# Side-chain replacements in a minibinder against E2 family protein E

The target was the bacterial E2 family protein E, or possibly a single domain of it. Its binding site combined a helical surface with neighboring loops.

Target sequence: MEYLNAKAPGHQVTTEGGVICVLVPSYPLPKGFDREDCDLLVRLAPGYPDVPPDMWWFDPPVRRIDGVVIPATESREGHLGRQWQRWSRHFTAGQWRSGIDSLQSYFALIRNELLKAAPGAS

Starting binder, 77 residues: QEELEKAAEELAEKFKGDYAALLRNGGAFAENNDFTDEQLNEFSIRFMKAEKEGGEKAAIAAFPDIVLKLYEEQKRQ

Predicted structure:
């Protein structure tokens, strides 16, 4: 959580159904999406960090400015009394390195997935 | 800076054969070395471009040079 205090000082941590929920309000989006920011939710299952996170959620939904569908973002889920757009990206066996990977590296993954999803070179 | 380059080379060796791990942990490394959000985006873009053009092995080999070049660009701004 030290990383979040430094980089996302407005973050909120709660527990819902035995899962640690990390809410980052007004998370900034790269260019190419229909919004400049949105709320980001990351859920950490029991067994984290040995069990990697493999999903994150946005509210309001994030869409490409050009209207092309972003894969694996069609689902909507209720968490913390809100409805969220789910992004699903799963690690294959051995990809997540417990004791090395962290929330910081996971947020870097989220950034990279957003950059990959954006239209063009941005 | 020799220390940044050495640390970047050590990180690339640590994640030798694991492009995806270096992409995310290399981003964290750059962030810990005071890269701006714009430079973190640019790191990811250049690193992913290197993978698309030359494959994962080539991208991993280029990692220290990408980081060092962006660091030098940062100092000019």
């Amino acid at each position: 959580m030290e990383y979040l205090n430094a980089k996302a000082p407005g973050h909120q941590v709660t527990t819902e159904g035995g899962v640690i929920c990390v809410l980052v309000p007004s998370y900034p989006l790269p260019k190419g999406f229909d919004r400049e920011d949105c709320d980001l939710l990351v859920r950490l299952a029991p067994g984290y960090p040995d069990v990697p996170p493999d999903m994150w959620w946005f509210d309001p939904p994030v869409r490409r400015i050009d209207g092309v569908v972003i894969p694996a973002t069609e689902s909507r889920e209720g968490h913390l009394g809100r409805q969220w757009q789910r992004w699903s990206r799963h690690f294959t066996a051995g990809q997540w390195r417990s004791g090395i990977d962290s929330l910081q590296s996971y947020f870097a993954l989220i950034r990279n997935e957003l950059l990959k999803a954006a239209p063009g070179a941005s | 800076q020799e220390e940044l380059e050495k640390a970047a080379e050590e990180l690339a060796e640590k994640f030798k054969g694991d492009y995806a791990a270096l992409l995310r942990n290399g981003g964290a490394f750059a962030e810990n070395n005071d890269f701006t959000d714009e430079q973190l985006n640019e790191f990811s873009i250049r690193f992913m471009k290197a993978e698309k053009e030359g494959g994962e092995k080539a991208a991993i080999a280029a990692f220290p040079d990408i980081v060092l070049k962006l660091y030098e660009e940062q100092k000019r701004q």

All structures and outcomes described here came from computation, and none was measured experimentally.

In the starting model, binder helix 1 lay against the target loop carrying Arg97 and Ile100. Helix 2 met target Gln95, Asp101, Gln104 and Ser105 and reached across to Tyr3 and Lys7. Helix 3 followed target Arg111, Asn112, Leu115 and Lys116. Each trial made replacements in the best binder so far, the incumbent, and was compared with it.

## The Asp101 loop and the helix 3 face

In trial 1, with N25A/N41E in place, the target was predicted to be engaged worse than by the starting design. Binder Asn25 had hydrogen-bonded to target Asp101, which the methyl side chain of alanine could not do, and neighboring Arg24 stopped packing against target Asp101 and Ser105. Binder Glu41 rested on target Leu115 as Asn41 had. The loosening around Asp101 was a plausible cause, although neither replacement was tested alone.

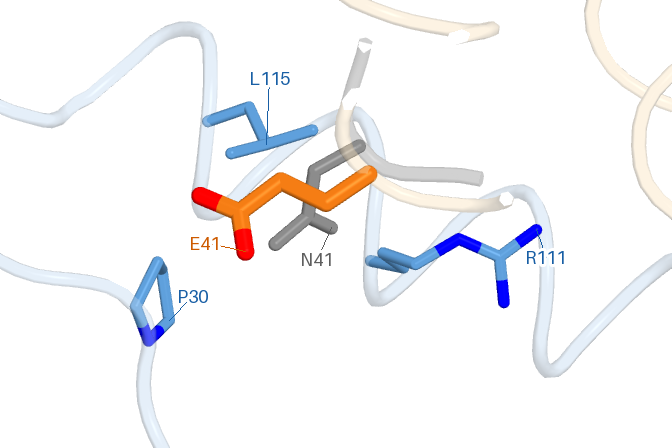
N41E near target Pro30, Arg111 and Leu115, with the old side chain in gray, the new one in orange and target residues in blue. Only one of the repeated predictions is pictured each time, with dashes for its possible hydrogen bonds; the description keeps to bonds found in a majority of the models.

In trial 2, the N41E/M48E change decreased the binder's predicted affinity. Binder Glu41 still lay against target Leu115, and Glu48 took over the contact of Met48 with target Lys116 without forming a salt bridge. The unchanged contacts did not explain the decline, and the starting design remained the incumbent.

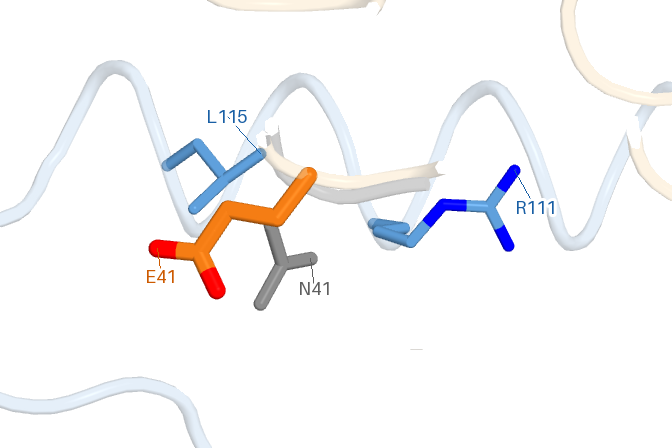
N41E beside target Arg111 and Leu115.

Trial 3 showed what N25Q/M48Q did to this binder: it raised the computed affinity. Binder Gln25, one methylene longer than asparagine, kept the hydrogen bond to target Asp101. Binder Gln48 exchanged methionine's packing against target Lys116 for a hydrogen bond to the backbone of target Asn112. Along helix 3, Asp37, Ile45 and Lys52 gained contacts with target Arg111, Leu115 and Ala121, respectively, while helix 1 lost its packing against target Ile100. A better-seated helix 3 may have outweighed that loss. Both replacements were carried forward.

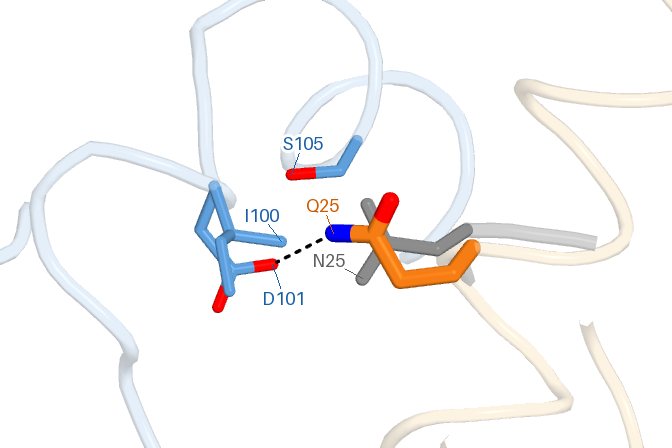
N25Q beside target Ile100, Asp101 and Ser105.

## Helix 2 and its flanking contacts

With F15Y/R24W/Q48Y in place in trial 4, modelled engagement of the target was far worse than the incumbent's. The variant could not be placed reliably, so its contacts were unknown. In the incumbent, binder Arg24 had touched target Phe91, hydrogen-bonded to the Gln95 backbone and formed a salt bridge with Asp101. Tryptophan could not supply that charge, but the two new tyrosines may also have contributed.

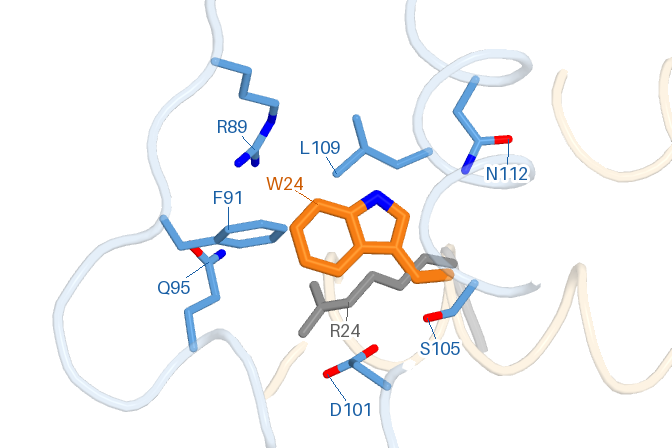
R24W, with the variant laid onto the earlier design's pose, among target Phe91, Gln95, Asp101 and Leu109.

The K14M/L23Y/E31Y change of trial 5 greatly decreased the expected affinity. Binder Glu31 had hydrogen-bonded to target Tyr3 and Gln104. Tyr31 instead lay against target Lys7, Phe107, Ala108 and Arg111, with a backbone hydrogen bond to Lys7, and the binder shifted position. Binder Tyr23 lost leucine's contact with target Asn112, and Met14 found no stable partner. The new aromatic packing apparently did not make up for the disturbed polar network.

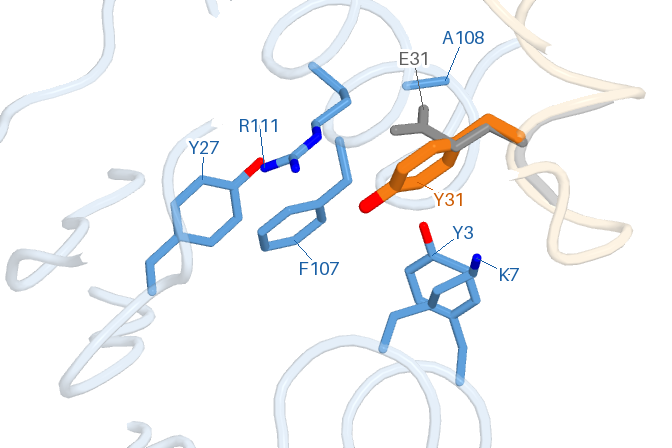
E31Y, with the old binder laid onto the new pose, near target Tyr3, Lys7, Phe107, Ala108 and Arg111.

Trial 6 introduced Q25D/Q48M, which sharply lowered the predicted affinity. Binder Asp25 formed a salt bridge with target Arg97 but set a negative charge beside target Asp101, where glutamine had made a hydrogen bond. Binder Asp18 and Asp37 lost their salt bridges to target Arg97 and Arg111, respectively. Binder Met48 returned to target Lys116, giving up the bond to the Asn112 backbone. Charge repulsion was a likely part of the cost.

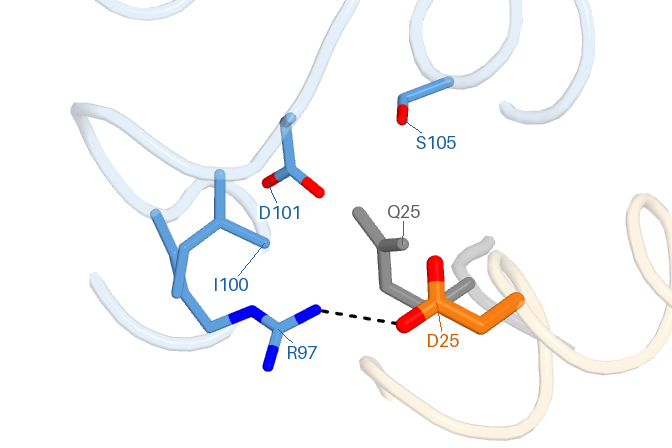
Q25D near target Arg97, Ile100, Asp101 and Ser105.

With Q25S/A28L in trial 7, the target was predicted to be engaged far less well than by the incumbent. No dependable binding arrangement emerged. Serine may have been too short to reach target Asp101, and leucine may have crowded the spot where binder Ala28 met target Gln104, but there were no contacts to confirm either idea.

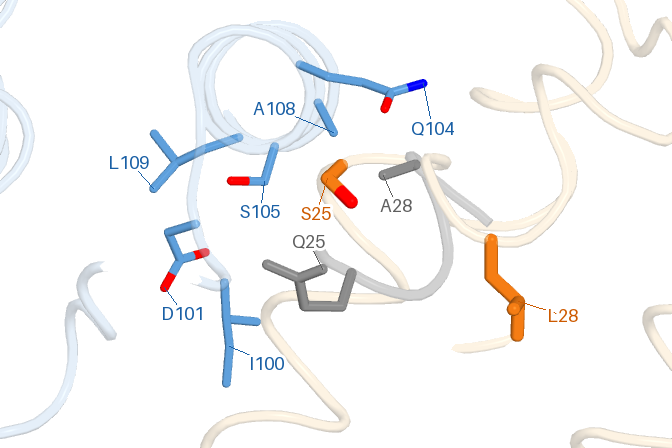
Q25S/A28L, with the variant laid onto the earlier design's pose, near target Asp101, Gln104 and Ser105.

In trial 8, the A28V/N41D change increased the binder's computed affinity. Binder Val28 extended alanine's contact with target Gln104 to include Ser105. Binder Asp41 turned a hydrogen bond with target Arg111 into a salt bridge while staying against Leu115. Meanwhile binder Asp37 switched from target Arg111 to Lys7, and binder Leu40 lost its packing against Arg111. Either the fuller packing or the new charge pair could have helped, and both replacements entered the incumbent.

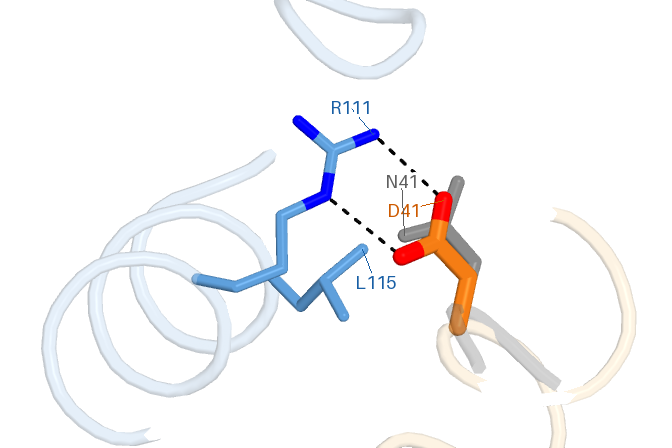
N41D beside target Arg111 and Leu115.

Trial 9 showed what F15N/R24D did: it lowered the modelled affinity by a wide margin. The variant had no trustworthy placement on the target. Asparagine removed the binder ring that had rested on target Arg97, while aspartate reversed the charge that had paired with target Asp101. The reversal seemed especially unsuited to that acidic partner, though its effect was not isolated.

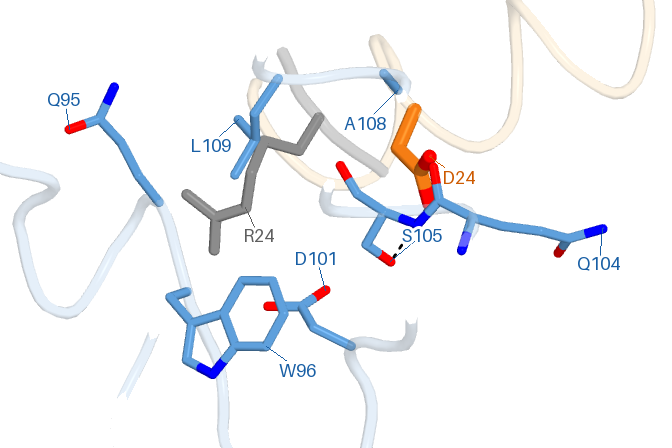
R24D among target Gln95, Trp96, Asp101, Ser105 and Leu109.

## Around target Gln104 and Lys7

With V28E/E31D in place in trial 10, predicted engagement fell far below the incumbent's. Binder Glu28 stayed against target Gln104 and added hydrogen bonds to Ser102 and the Ser105 backbone. Binder Asp31 kept the salt bridge to target Lys7 and the hydrogen bond to Gln104, but the shorter side chain no longer reached Tyr3. That loss, or the cost of stripping water from a carboxylate at position 28, may have outweighed the added bonds.

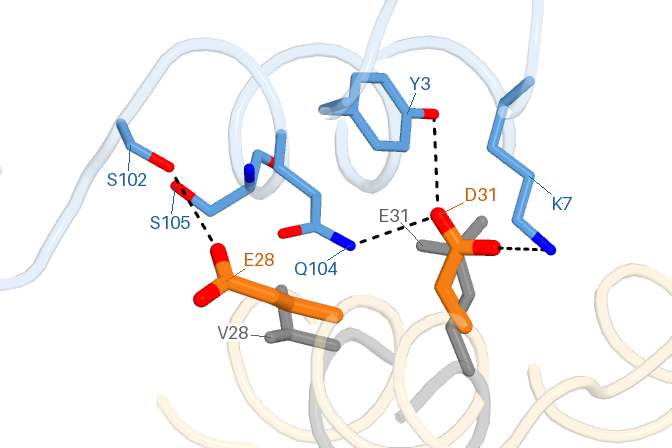
V28E/E31D near target Tyr3, Lys7, Ser102, Gln104 and Ser105.

The V28K/E31D/S44V change in trial 11 greatly decreased the computed affinity. Binder Asp31 again lost target Tyr3, and Lys28 touched target Gln104 but not Ser105. Binder Val44 lay against target Asn112 and Leu115, yet lacked the hydroxyl with which serine had bonded to Asn112. Each replacement gave up an interaction, so the decline could not be assigned to any one.

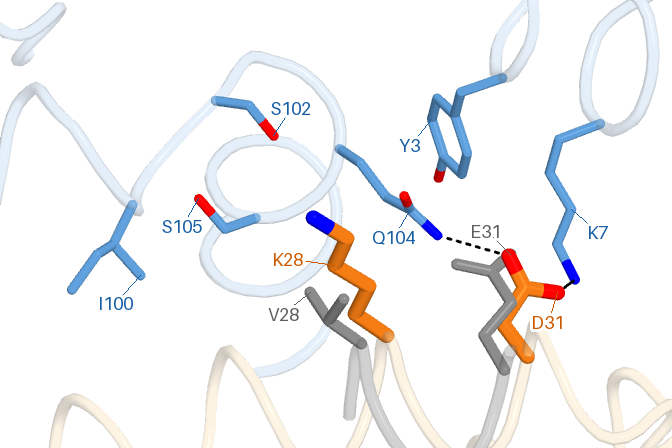
V28K/E31D near target Tyr3, Lys7, Gln104 and Ser105.

## From the Gln95 loop to target Leu115

Trial 12 introduced R24L/Q48E, which steeply lowered the expected affinity. Binder Leu24 preserved packing against target Phe91 and Leu109 but could form neither the salt bridge to Asp101 nor arginine's hydrogen bond to the Gln95 backbone. Binder Glu48, lacking glutamine's amide donor, lost the bond to the target Asn112 backbone and rested on Lys116. Packing alone seemed a poor substitute for these polar interactions.

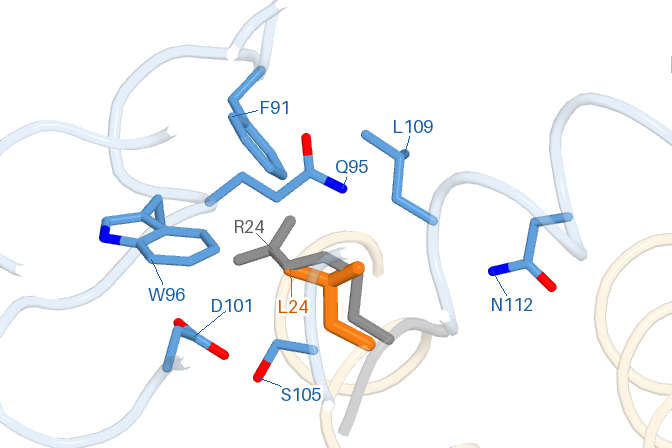
R24L among target Phe91, Gln95, Asp101 and Leu109.

With K14I/Q48T in trial 13, the target was modelled as less well engaged than by the incumbent. Binder Lys14 had only grazed target Ile100, and Ile14 made no lasting contact. Binder Thr48 lost the hydrogen bond to the target Asn112 backbone, probably for lack of reach. Binder Ile45 and Arg24 also came away from target Leu115 and Phe91, respectively. Position 48 offered the more visible explanation, without proving it.

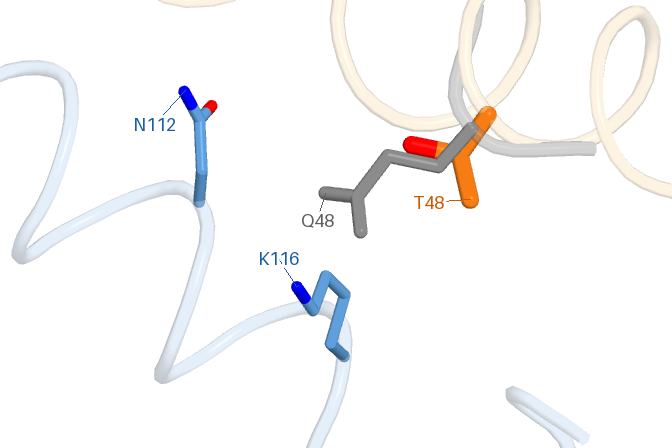
Q48T beside target Asn112 and Lys116.

In trial 14, the F15V/L40F/D41A change caused a large decrease in predicted affinity. No reliable complex was obtained. Alanine removed the binder carboxylate that had paired with target Arg111, valine shrank the side chain beside target Arg97, and phenylalanine added bulk near target Lys7. Any of these could have mattered.

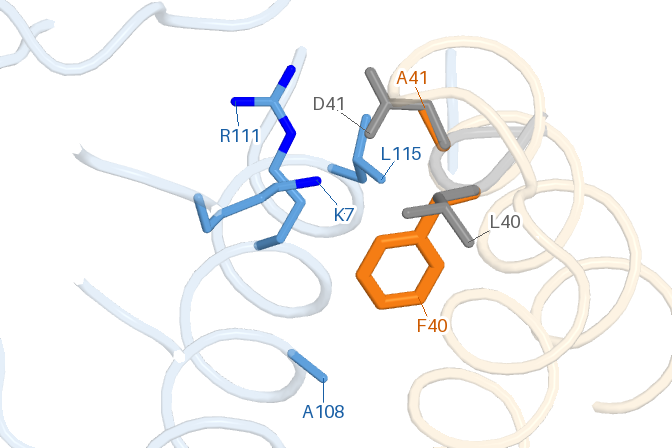
L40F/D41A, with the variant laid onto the earlier design's pose, near target Lys7, Ala108, Arg111 and Leu115.

Trial 15 showed what A20Q/V28K did: it lowered the computed affinity. Binder Gln20, like alanine, only brushed target Gln95. Binder Lys28 kept the contact with target Gln104 but lost Ser105. The decline came even though binder Asp37 and Leu40 regained contacts with target Arg111, suggesting that compact valine suited position 28 better than a long, charged side chain.

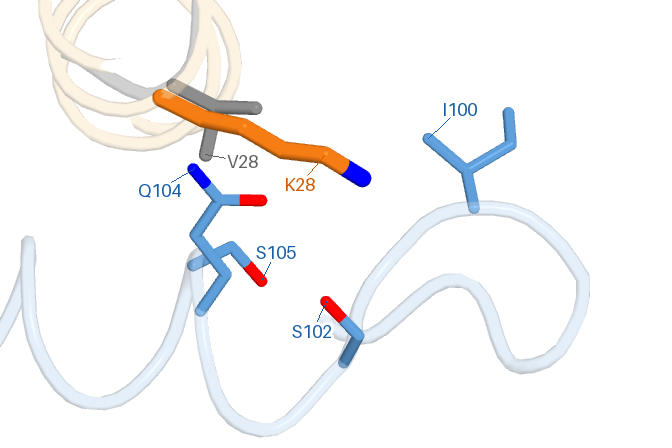
V28K near target Ile100, Ser102, Gln104 and Ser105.

With E2S/A20P/I45R in place in trial 16, the target was predicted to be engaged better than by the incumbent. Binder Ser2 had no stable target contact, Pro20 only skimmed target Gln95, and Arg45 lay against target Leu115, all like the residues they replaced. These direct contacts did not explain the gain. Elsewhere, binder Asp37 and Leu40 recovered their interactions with target Arg111, but that had also happened in trial 15. All three replacements were kept.

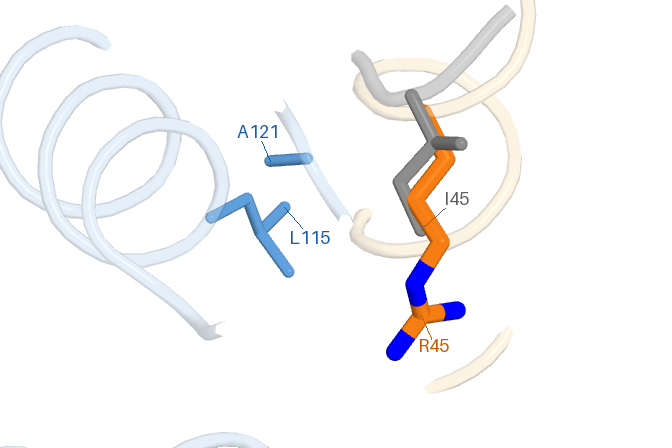
I45R beside target Leu115 and Ala121.

In trial 17, the L23Y/R24Q change greatly decreased the binder's modelled affinity. Binder Tyr23 maintained the contact with target Asn112. Binder Gln24 hydrogen-bonded to target Ser105 and still touched Leu109, but lost arginine's interactions with Phe91, Gln95 and Asp101. Binder Asp37 and Leu40 also let go of target Arg111. A neutral amide apparently could not stand in for arginine, although the tyrosine may have shared responsibility.

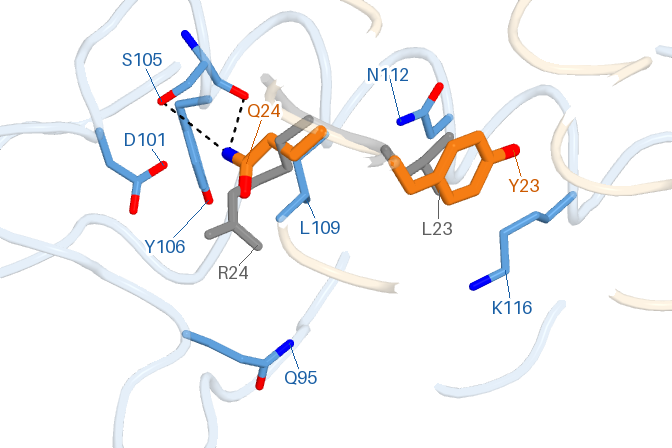
L23Y/R24Q among target Gln95, Asp101, Ser105, Leu109 and Asn112.

## The whole interface

The best design was that of trial 16, which carried E2S/A20P/N25Q/A28V/N41D/I45R/M48Q and was predicted to bind far better than the starting design.

Final sequence: QSELEKAAEELAEKFKGDYPALLRQGGVFAENNDFTDEQLDEFSRRFQKAEKEGGEKAAIAAFPDIVLKLYEEQKRQ

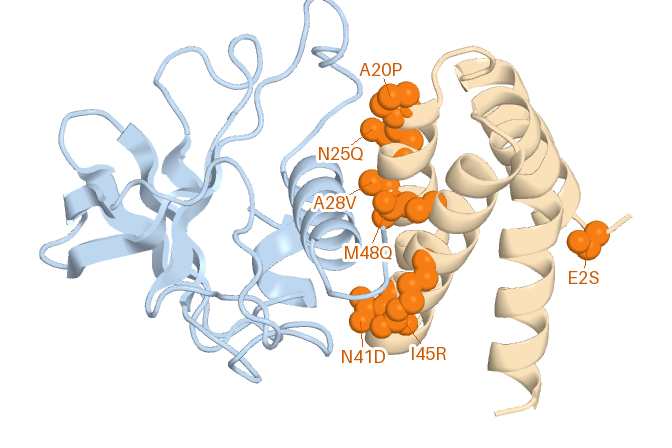
The final complex, with the target in pale blue, the binder in pale orange and the side chains that differ from the start as orange spheres.

The predictions favored a largely polar interface carried by binder helices 2 and 3, although every preference was inferred from replacements made in combination. On helix 2, they favored Arg24, which paired with target Asp101, bonded to the Gln95 backbone and lay against Phe91 and Leu109. They also favored a neutral amide at binder position 25 for target Asp101, a compact valine at 28 against target Gln104 and Ser105, and a glutamate at 31, long enough to reach target Tyr3 as well as Lys7 and Gln104.

On helix 3, the favored design offered Asp37 and Asp41 to the basic patch of target Lys7 and Arg111, and hydrogen-bonding Ser44 and Gln48 to target Asn112. At the edge, binder Phe15 and Asp18 held target Arg97. The predictions argued against replacing binder Arg24, placing an acid beside target Asp101, putting a long or charged side chain at position 28, shortening Glu31 or making it aromatic, and giving up the amide at position 48.